# Mutating a two-helix minibinder against a DUF1694 protein

The starting design is a 63-residue minibinder that lays two helices against a DUF1694 domain-containing protein from Bacillus thermotolerans.

Target sequence: MRRLKLVFEQLTDTSPIEPQEYLGMHREQIEGVLTAKQIYKEQGKKEVEGWVSLIKEGEMRLSSDLDYTYLTPYIHLAIQYHIPYLLVDHDESETNVGLVVAHSRPVDKRSIWLQEENQLS

Starting binder: QELPFDERFLENMRLFFKDFEEYLKENGSPTPEEEARFFKSFLNHFERNERRRYRFALKEQEQ

Co-folded model of the target and the binder:
């Protein structure tokens, strides 16, 4: 069964191509992204809920460098929608990304940001 | 400012495990892969990064 073997290879995640900009997910997989600033401003909970509601096979990843008290509201959304989550260590990529919601397969969504410069709450 | 590192660490740990409990209530018993994911998350956040987080917290408090 070649499909099961491909799934196992994806689960082992030993791919040499690990983009650091999106916490180890490829840009084509991304449904939505929050920056560290947005997380600390407690922004985007409705948007994250929408993103996780669209995931059939996927995950949420969060930066392990952020204060956990600010992550838990988003983690709770992943739990409610039965989406696995992982806190990832990302050292040197200089990314301001704090949270990603990603599919297991490419979806090439064109707009993935919360529009932080245009969003007024 | 005197940052109570142990209290902040313990509060974060309590919340991490509280979320894990909620996961179990909502999703049932985790698969071995899901258990490994929680353990890796724990190590990434609490064991490997606490020294870096402590230094970052001091910088943030310093303004």
């Amino acid at each position: 069964m070649r499909r099961l073997k491909l799934v196992f290879e994806q689960l082992t995640d030993t791919s040499p191509i690990e983009p650091q900009e999106y916490l180890g997910m490829h840009r084509e997989q991304i449904e939505g992204v929050l920056t560290a600033k947005q997380i600390y401003k407690e922004q985007g909970k409705k948007e994250v809920e929408g993103w996780v509601s669209l995931i059939k096979e996927g995950e949420m990843r969060l930066s392990s460098d952020l204060d956990y008290t600010y992550l838990t509201p988003y983690i709770h959304l992943a739990i409610q929608y039965h989406i696995p989550y992982l806190l990832v260590d990302h050292d040197e990529s200089e990314t301001n990304v704090g949270l990603v919601v990603a599919h297991s397969r490419p979806v090439d969504k064109r707009s993935i940001w919360l529009q932080e410069e245009n969003q007024l709450s | 400012q005197e940052l109570p590192f142990d209290e902040r660490f313990l509060e974060n740990m309590r919340l991490f495990f509280k979320d894990f409990e909620e996961y179990l209530k909502e999703n049932g018993s985790p698969t071995p892969e899901e258990e490994a994911r929680f353990f890796k998350s724990f190590l990434n956040h609490f064991e490997r990064n606490e020294r870096r987080r402590y230094r970052f917290a001091l910088k943030e408090q310093e303004q």

The binder's first helix follows the target helix running from Y68 to Q80, with binder D19 hydrogen bonding to target Y68 and T72. The second lies along the target's Y85–L87 strand and reaches its S64–D67 loop. Every structure and outcome here is computed, and none comes from measurement.

Each step mutates the parent, meaning the best design so far. Mutated positions always belong to the binder.

## Step 1: R8Y+L24I+E26V

R8 forms a salt bridge with target D67, E26 rests on target I79, and L24 has no steady contact. The variant comes out ahead in the prediction and becomes the parent. Y8 packs against D67 and V26 against I79, while on the second helix R48 meets target D65 as R52 lets go. Valine plausibly suits the greasy I79, though no mutation can be credited alone.

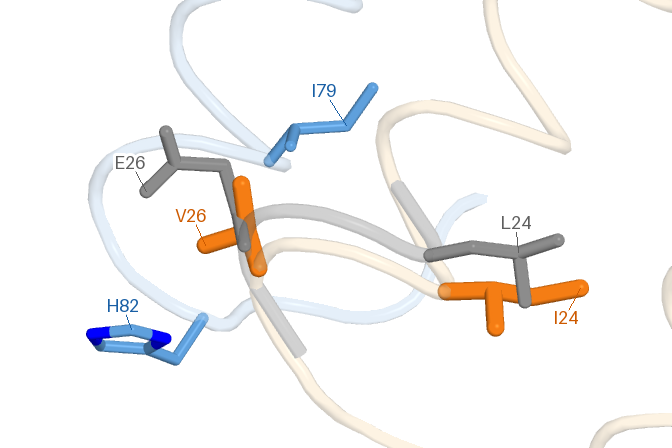
E26V and L24I near target I79 and H82, with old side chains gray, new ones orange and target residues blue. Throughout, dashed lines are the polar contacts of just the one model drawn; the text counts only contacts that most of the models share.

## Step 2: N12A+S41N

N12 hydrogen bonds to the backbone of target Y68, and S41 to that of target L87. By the model, the pair is far less likely to bind. No reliable pose emerges. Disturbing a backbone bond on both helices at once may be too much for this parent.

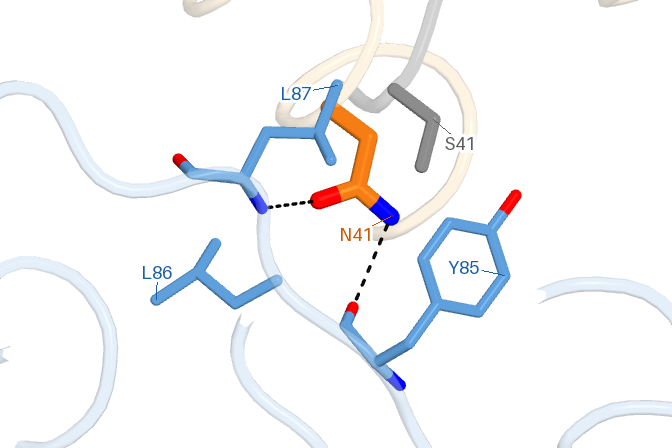
S41N beside target Y85, L86 and L87.

## Step 3: F16K+N27K+R37H+K40E

F16 touches target Y68 and L87, N27 bonds to target H82, and R37 and K40 lean on target L86, with R37 also pairing with target E59. This set falls far behind in the prediction. Its placement is uncertain, perhaps because it puts a charge against a hydrophobic patch while removing a salt bridge.

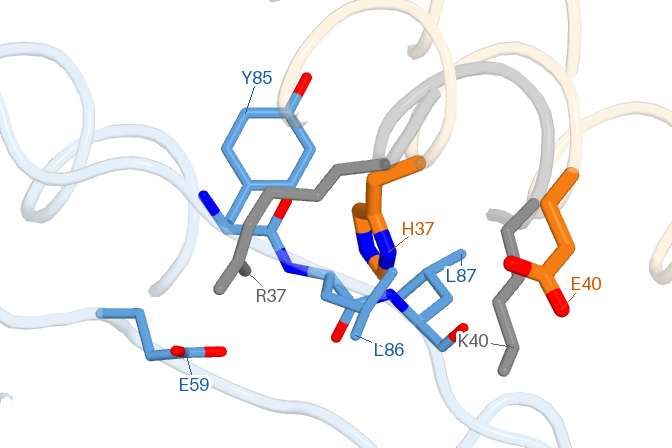
R37H and K40E laid onto the parent's pose, near target E59 and L86.

## Step 4: E22I+Y23W+R37L+R51K

E22 and Y23 share target I79, and Y23 also reaches target Y85. R37 meets target E59 and L86, while R51 grazes target D89. Binding becomes much less likely, by the model. There is no dependable structure to inspect, but tryptophan's bulk is one suspect.

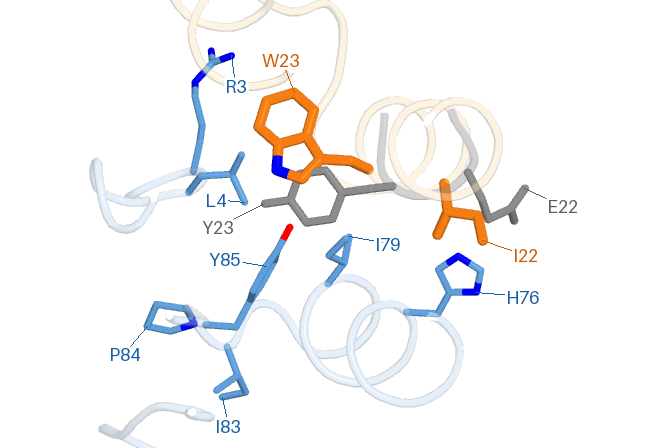
Y23W and E22I around target H76, I79 and Y85.

## Step 5: Y8T+F20M+V26L+S41H

On the target, Y8 covers D67, F20 brushes Y85, V26 touches I79 and S41 bonds to the L87 backbone. The prediction puts this variant far behind, with no settled pose. A histidine ring may not fit where serine sits close to the strand.

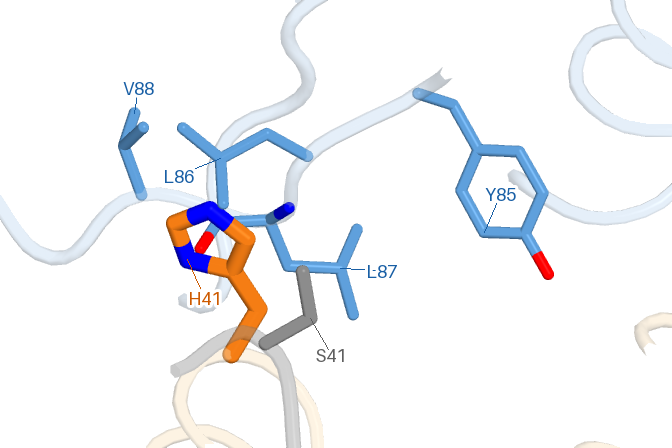
S41H laid onto the parent's pose, along target Y85 to V88.

## Step 6: F16M+V26F+N44L

F16 spans target Y68 and L87, V26 sits on target I79, and N44 hydrogen bonds to the L87 backbone. The result is less likely to bind, by the model. F26 adds contact with target H82 and L44 with target S64, but L87 loses the bond from position 44 and its packing with binder positions 16 and 45. A looser hold on the strand may outweigh the gains.

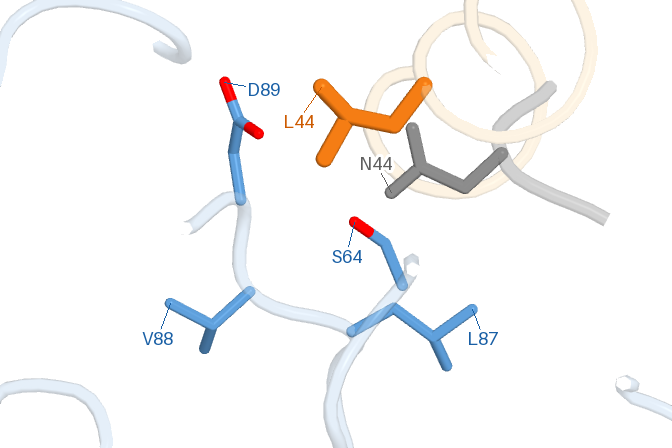
N44L among target S64, L87 and D89.

## Step 7: F16N+K18E

F16 again starts against target Y68 and L87, while K18 has no lasting partner. The pair comes out behind in the prediction. N16 keeps only Y68, and E18 finds nothing to hold. Losing L87 could be the cost, as could extra negative charge near an acidic site.

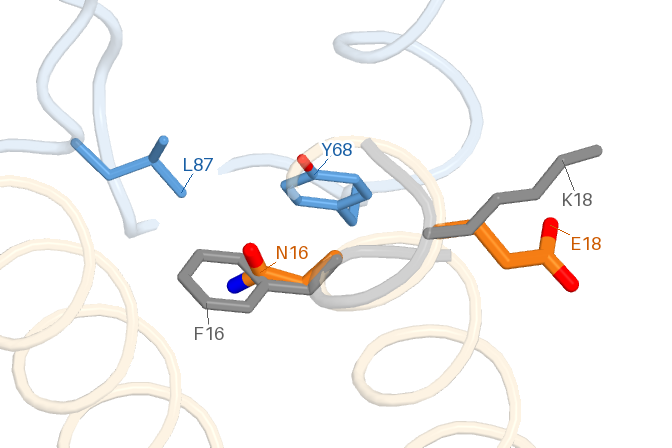
F16N and K18E, shown with target Y68 and L87.

## Step 8: F20L+V26E+H45Y

F20 skims target Y85, V26 meets target I79, and H45 nestles against target Y68 and L87. The prediction is about level, so the parent stays. Y45 keeps that packing and adds hydrogen bonds to the target backbone at L66 and Y68. Any benefit may be offset by the smaller L20 or the return of glutamate beside I79.

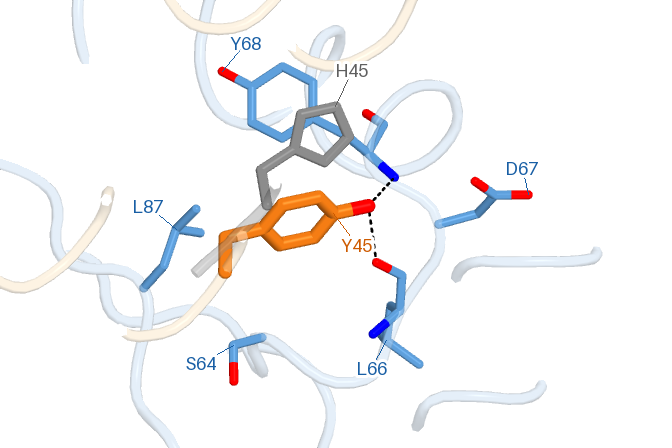
H45Y beside target S64, L66, Y68 and L87.

## Step 9: N12Q+D19Q+Y23W

N12 bonds to the target Y68 backbone, D19 to target Y68, T72 and H76, and Y23 lies on target I79 and Y85. The model rates this variant far less likely to bind and cannot place it reliably. Glutamine, longer and neutral, probably struggles to reproduce aspartate's hydrogen bond network, although tryptophan is again a suspect.

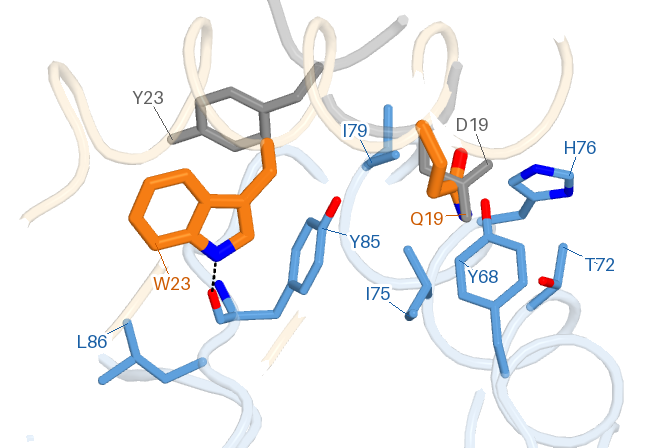
D19Q and Y23W facing target Y68, T72, H76 and I79.

## Step 10: N12D+F20R+E22D

N12 holds the target Y68 backbone, F20 lightly touches target Y85, and E22 lies against target I79. These mutations land far behind in the prediction, without a trustworthy pose. D12 could repel target D67, and R20 may disrupt packing between the binder's own helices.

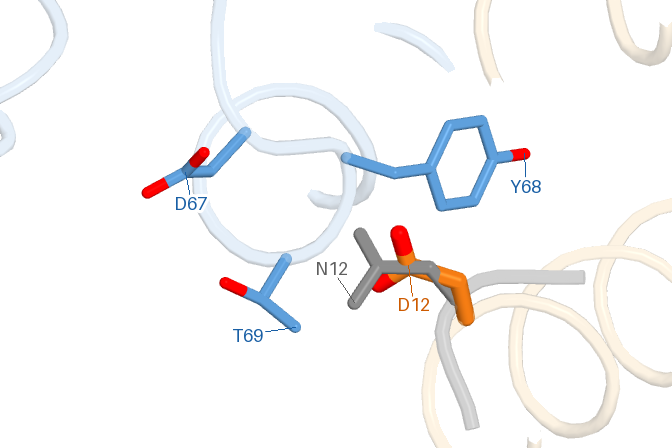
N12D next to target D67, Y68 and T69.

## Step 11: N12A+L43R+N44A+H45I

N12 and N44 bond to the target backbone at Y68 and L87 respectively, H45 packs against both residues, and L43 has no steady contact. By the model, the variant is more likely to bind, and all its mutations carry forward.

I45 takes over the packing, R48 gains a bond to the target S64 backbone, and F16 slips off L87. The alanines give up their predecessors' hydrogen bonds, so neither bond is essential here. Isoleucine's fit to the hydrophobic patch and alanine's preference for helices may compensate.

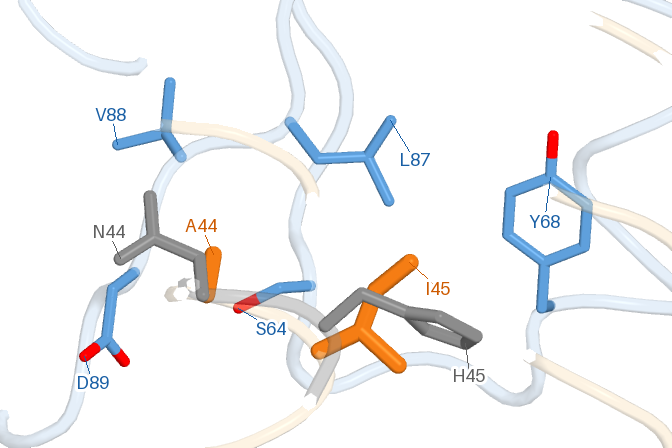
N44A and H45I near target Y68, L87 and D89.

## Step 12: Y23E+A36R+S41K+F46Y

Y23 covers target I79 and Y85, S41 bonds to the target L87 backbone, and neither A36 nor F46 makes steady contact. This combination trails far behind in the prediction. No convincing pose remains, possibly because E23 and K41 bring charges onto largely nonpolar surfaces.

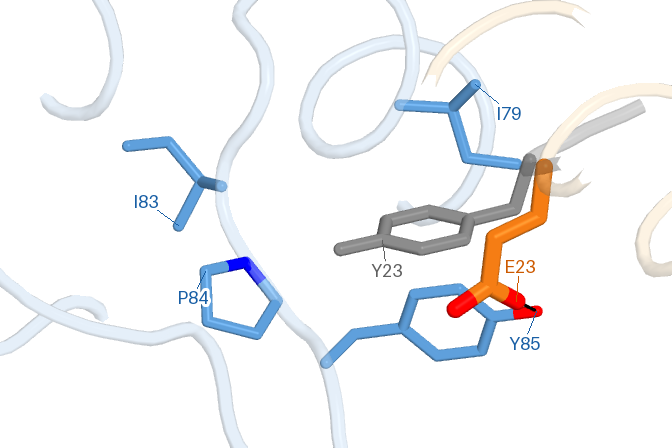
Y23E beside target I79, P84 and Y85.

## Step 13: Q1S+Y23H+S41N

Q1 has no regular partner, Y23 packs against target I79 and Y85, and S41 holds the target L87 backbone. The prediction puts this variant ahead, making it the parent.

H23 keeps I79, and N41 retains the backbone bond while also reaching target L86. R48 engages target L66, although R37 loses its salt bridge. Asparagine seems a good length for this strand. Both mutations from step 2 are now in the parent, so their effect appears to depend on the surrounding sequence.

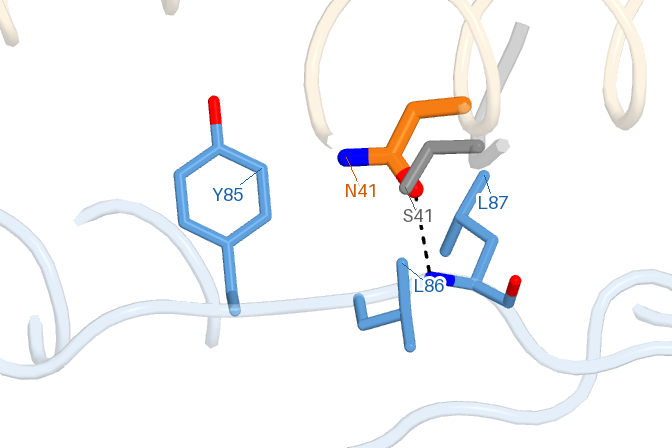
S41N against target Y85, L86 and L87.

## Step 14: F16N+S29P

F16 now touches only target Y68, and S29 sits in the binder's connecting loop without steady contact. Binding is more likely, by the model, and both mutations are kept. N16 still packs against Y68. Unlike in step 7, there is no L87 contact to lose, which may make the swap affordable. Proline might stiffen the loop, but the contacts do not explain the gain.

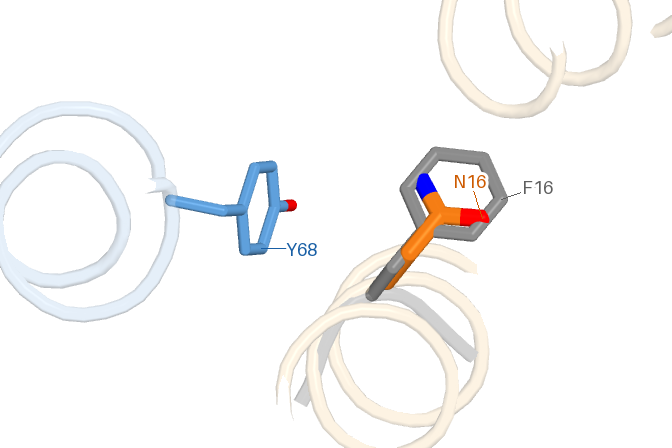
F16N next to target Y68.

## Step 15: Y8F+N41Y

Y8 lies on target D67 and now bonds to the target Y68 backbone, while N41 grips target L86 and L87. The pair drops far behind in the prediction, and its position is unresolved. Phenylalanine lacks tyrosine's hydroxyl, and Y41 is probably too large for its spot against the strand.

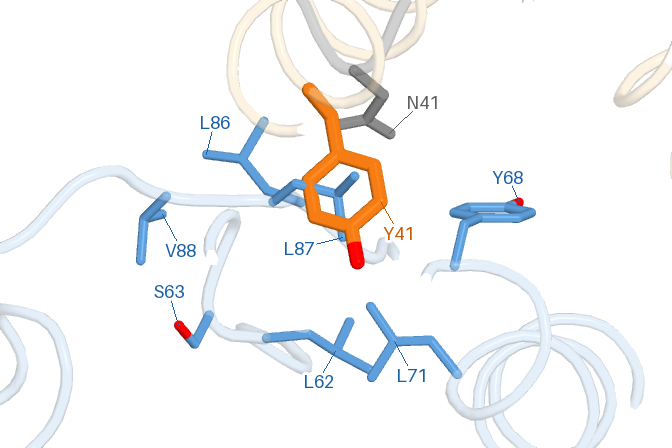
N41Y laid onto the parent's pose, among target Y68, L71, L86 and L87.

## Step 16: Y8W+A12G+E22A

Y8 engages target D67 and Y68, A12 grazes Y68, and E22 now hydrogen bonds to target Q80. The model finds the variant less likely to bind. W8 only brushes D67, the bonds from positions 8 and 22 disappear, and R48 loses its bond to target L66. Those losses offer an explanation, and glycine may also weaken the helix.

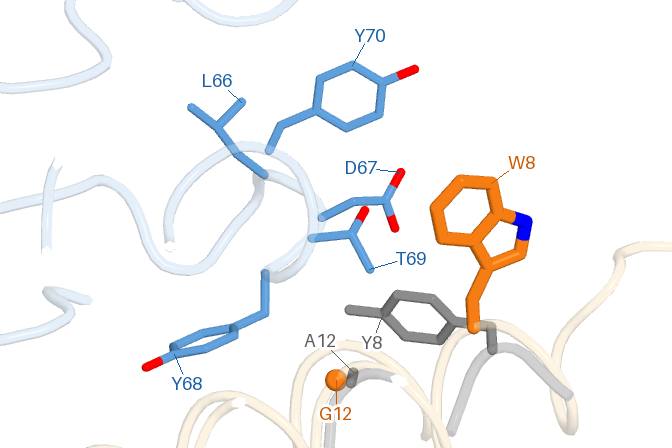
Y8W and A12G along target L66 to Y70.

## Step 17: N41K+I45N+R51K

N41 holds the target strand, and I45 packs against target Y68 and L87. R51 now bonds to the target S64 backbone and pairs with target D65. The mutant comes out far behind in the prediction, with no credible pose. Crowding the strand and making the hydrophobic contact polar could each contribute.

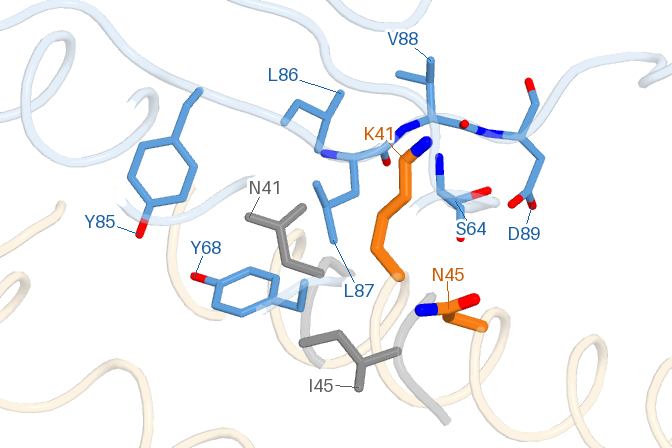
N41K and I45N laid onto the parent's pose, near target Y68, L86 and L87.

## Step 18: Y8F+F20Y+R37I+R51A

On the target, Y8 meets D67 and Y68, F20 skims Y85, R37 leans on L86, and R51 holds S64 and D65. By the model, this set is far less likely to bind. F8 still covers D67 but loses the backbone bond, I37 only grazes the strand, and A51 has no steady contact. A weaker grip around the acidic loop is a likely cause.

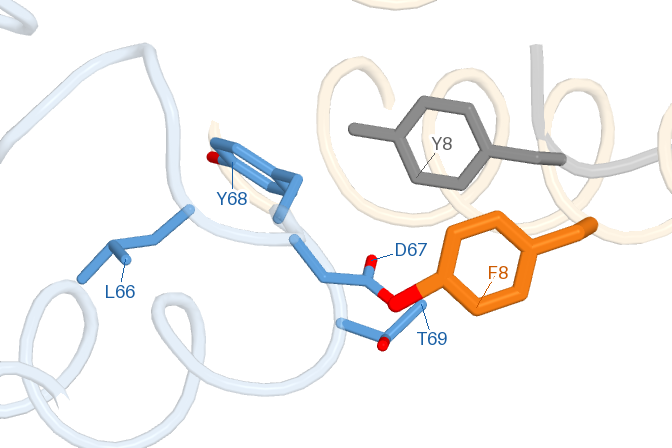
Y8F beside target D67 and Y68.

## Step 19: V26D+R48T+R51N

V26 rests on target I79, while R48 and R51 hydrogen bond to the backbone of the target's S64–D67 loop, R51 also pairing with D65. The prediction leaves this variant far behind, with no clear placement. Short, neutral replacements probably cannot match the arginines' reach or charge.

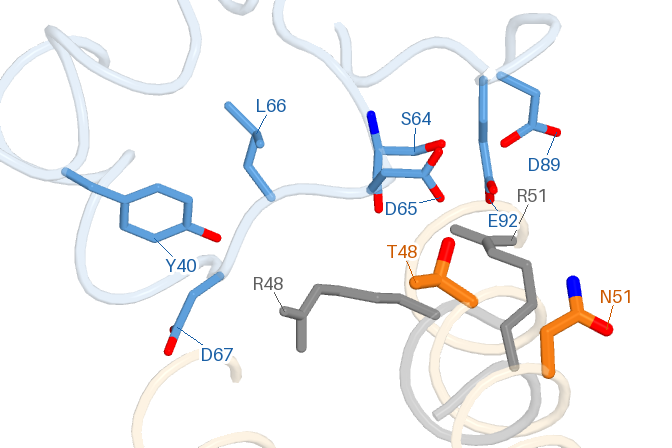
R48T and R51N laid onto the parent's pose, by target S64, D65, L66 and D67.

## What this target wants

The best design is the one from step 14, which carries the mutations of steps 1, 11, 13 and 14. It comes out far ahead of the start in the prediction, with a confidently modelled interface.

Final binder: SELPFDEYFLEAMRLNFKDFEEHIKVNGPPTPEEEARFFKNFRAIFERNERRRYRFALKEQEQ

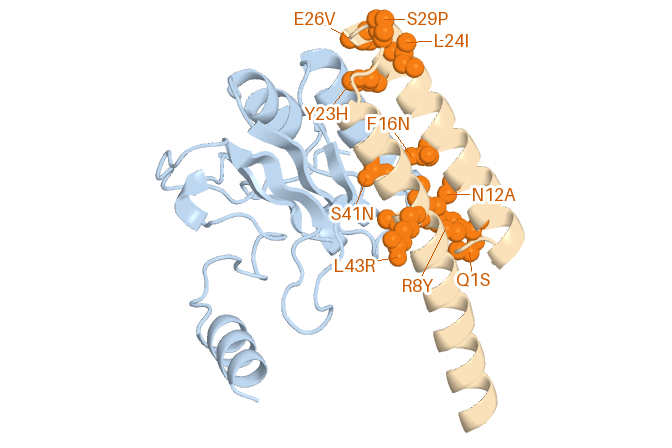
The final complex, with the target pale blue, the binder pale orange and side chains that differ from the start as orange spheres.

Mutations always came in groups, so preferences at single positions are inferences. On the first helix, the predictions favor tyrosine at 8 for target D67 and the Y68 backbone, and aspartate at 19 for target Y68, T72 and H76. Binder L15 packs against target Y68 and T69, H23 and V26 cover target I79, and E22 and N27 bond to target Q80 and H82.

On the second helix, they favor a small hydrogen-bonding residue at 41, serine or asparagine, for the target L87 backbone. Position 45 suits a side chain such as isoleucine that packs against target Y68 and L87. Arginines at 48 and 51 supply reach and positive charge for the acidic loop.

The predictions argue against histidine, lysine or tyrosine at 41, tryptophan or glutamate at 23, and replacing Y8 or the loop-binding arginines. They also show that a mutation from a losing set can return in a winning one once its surroundings change.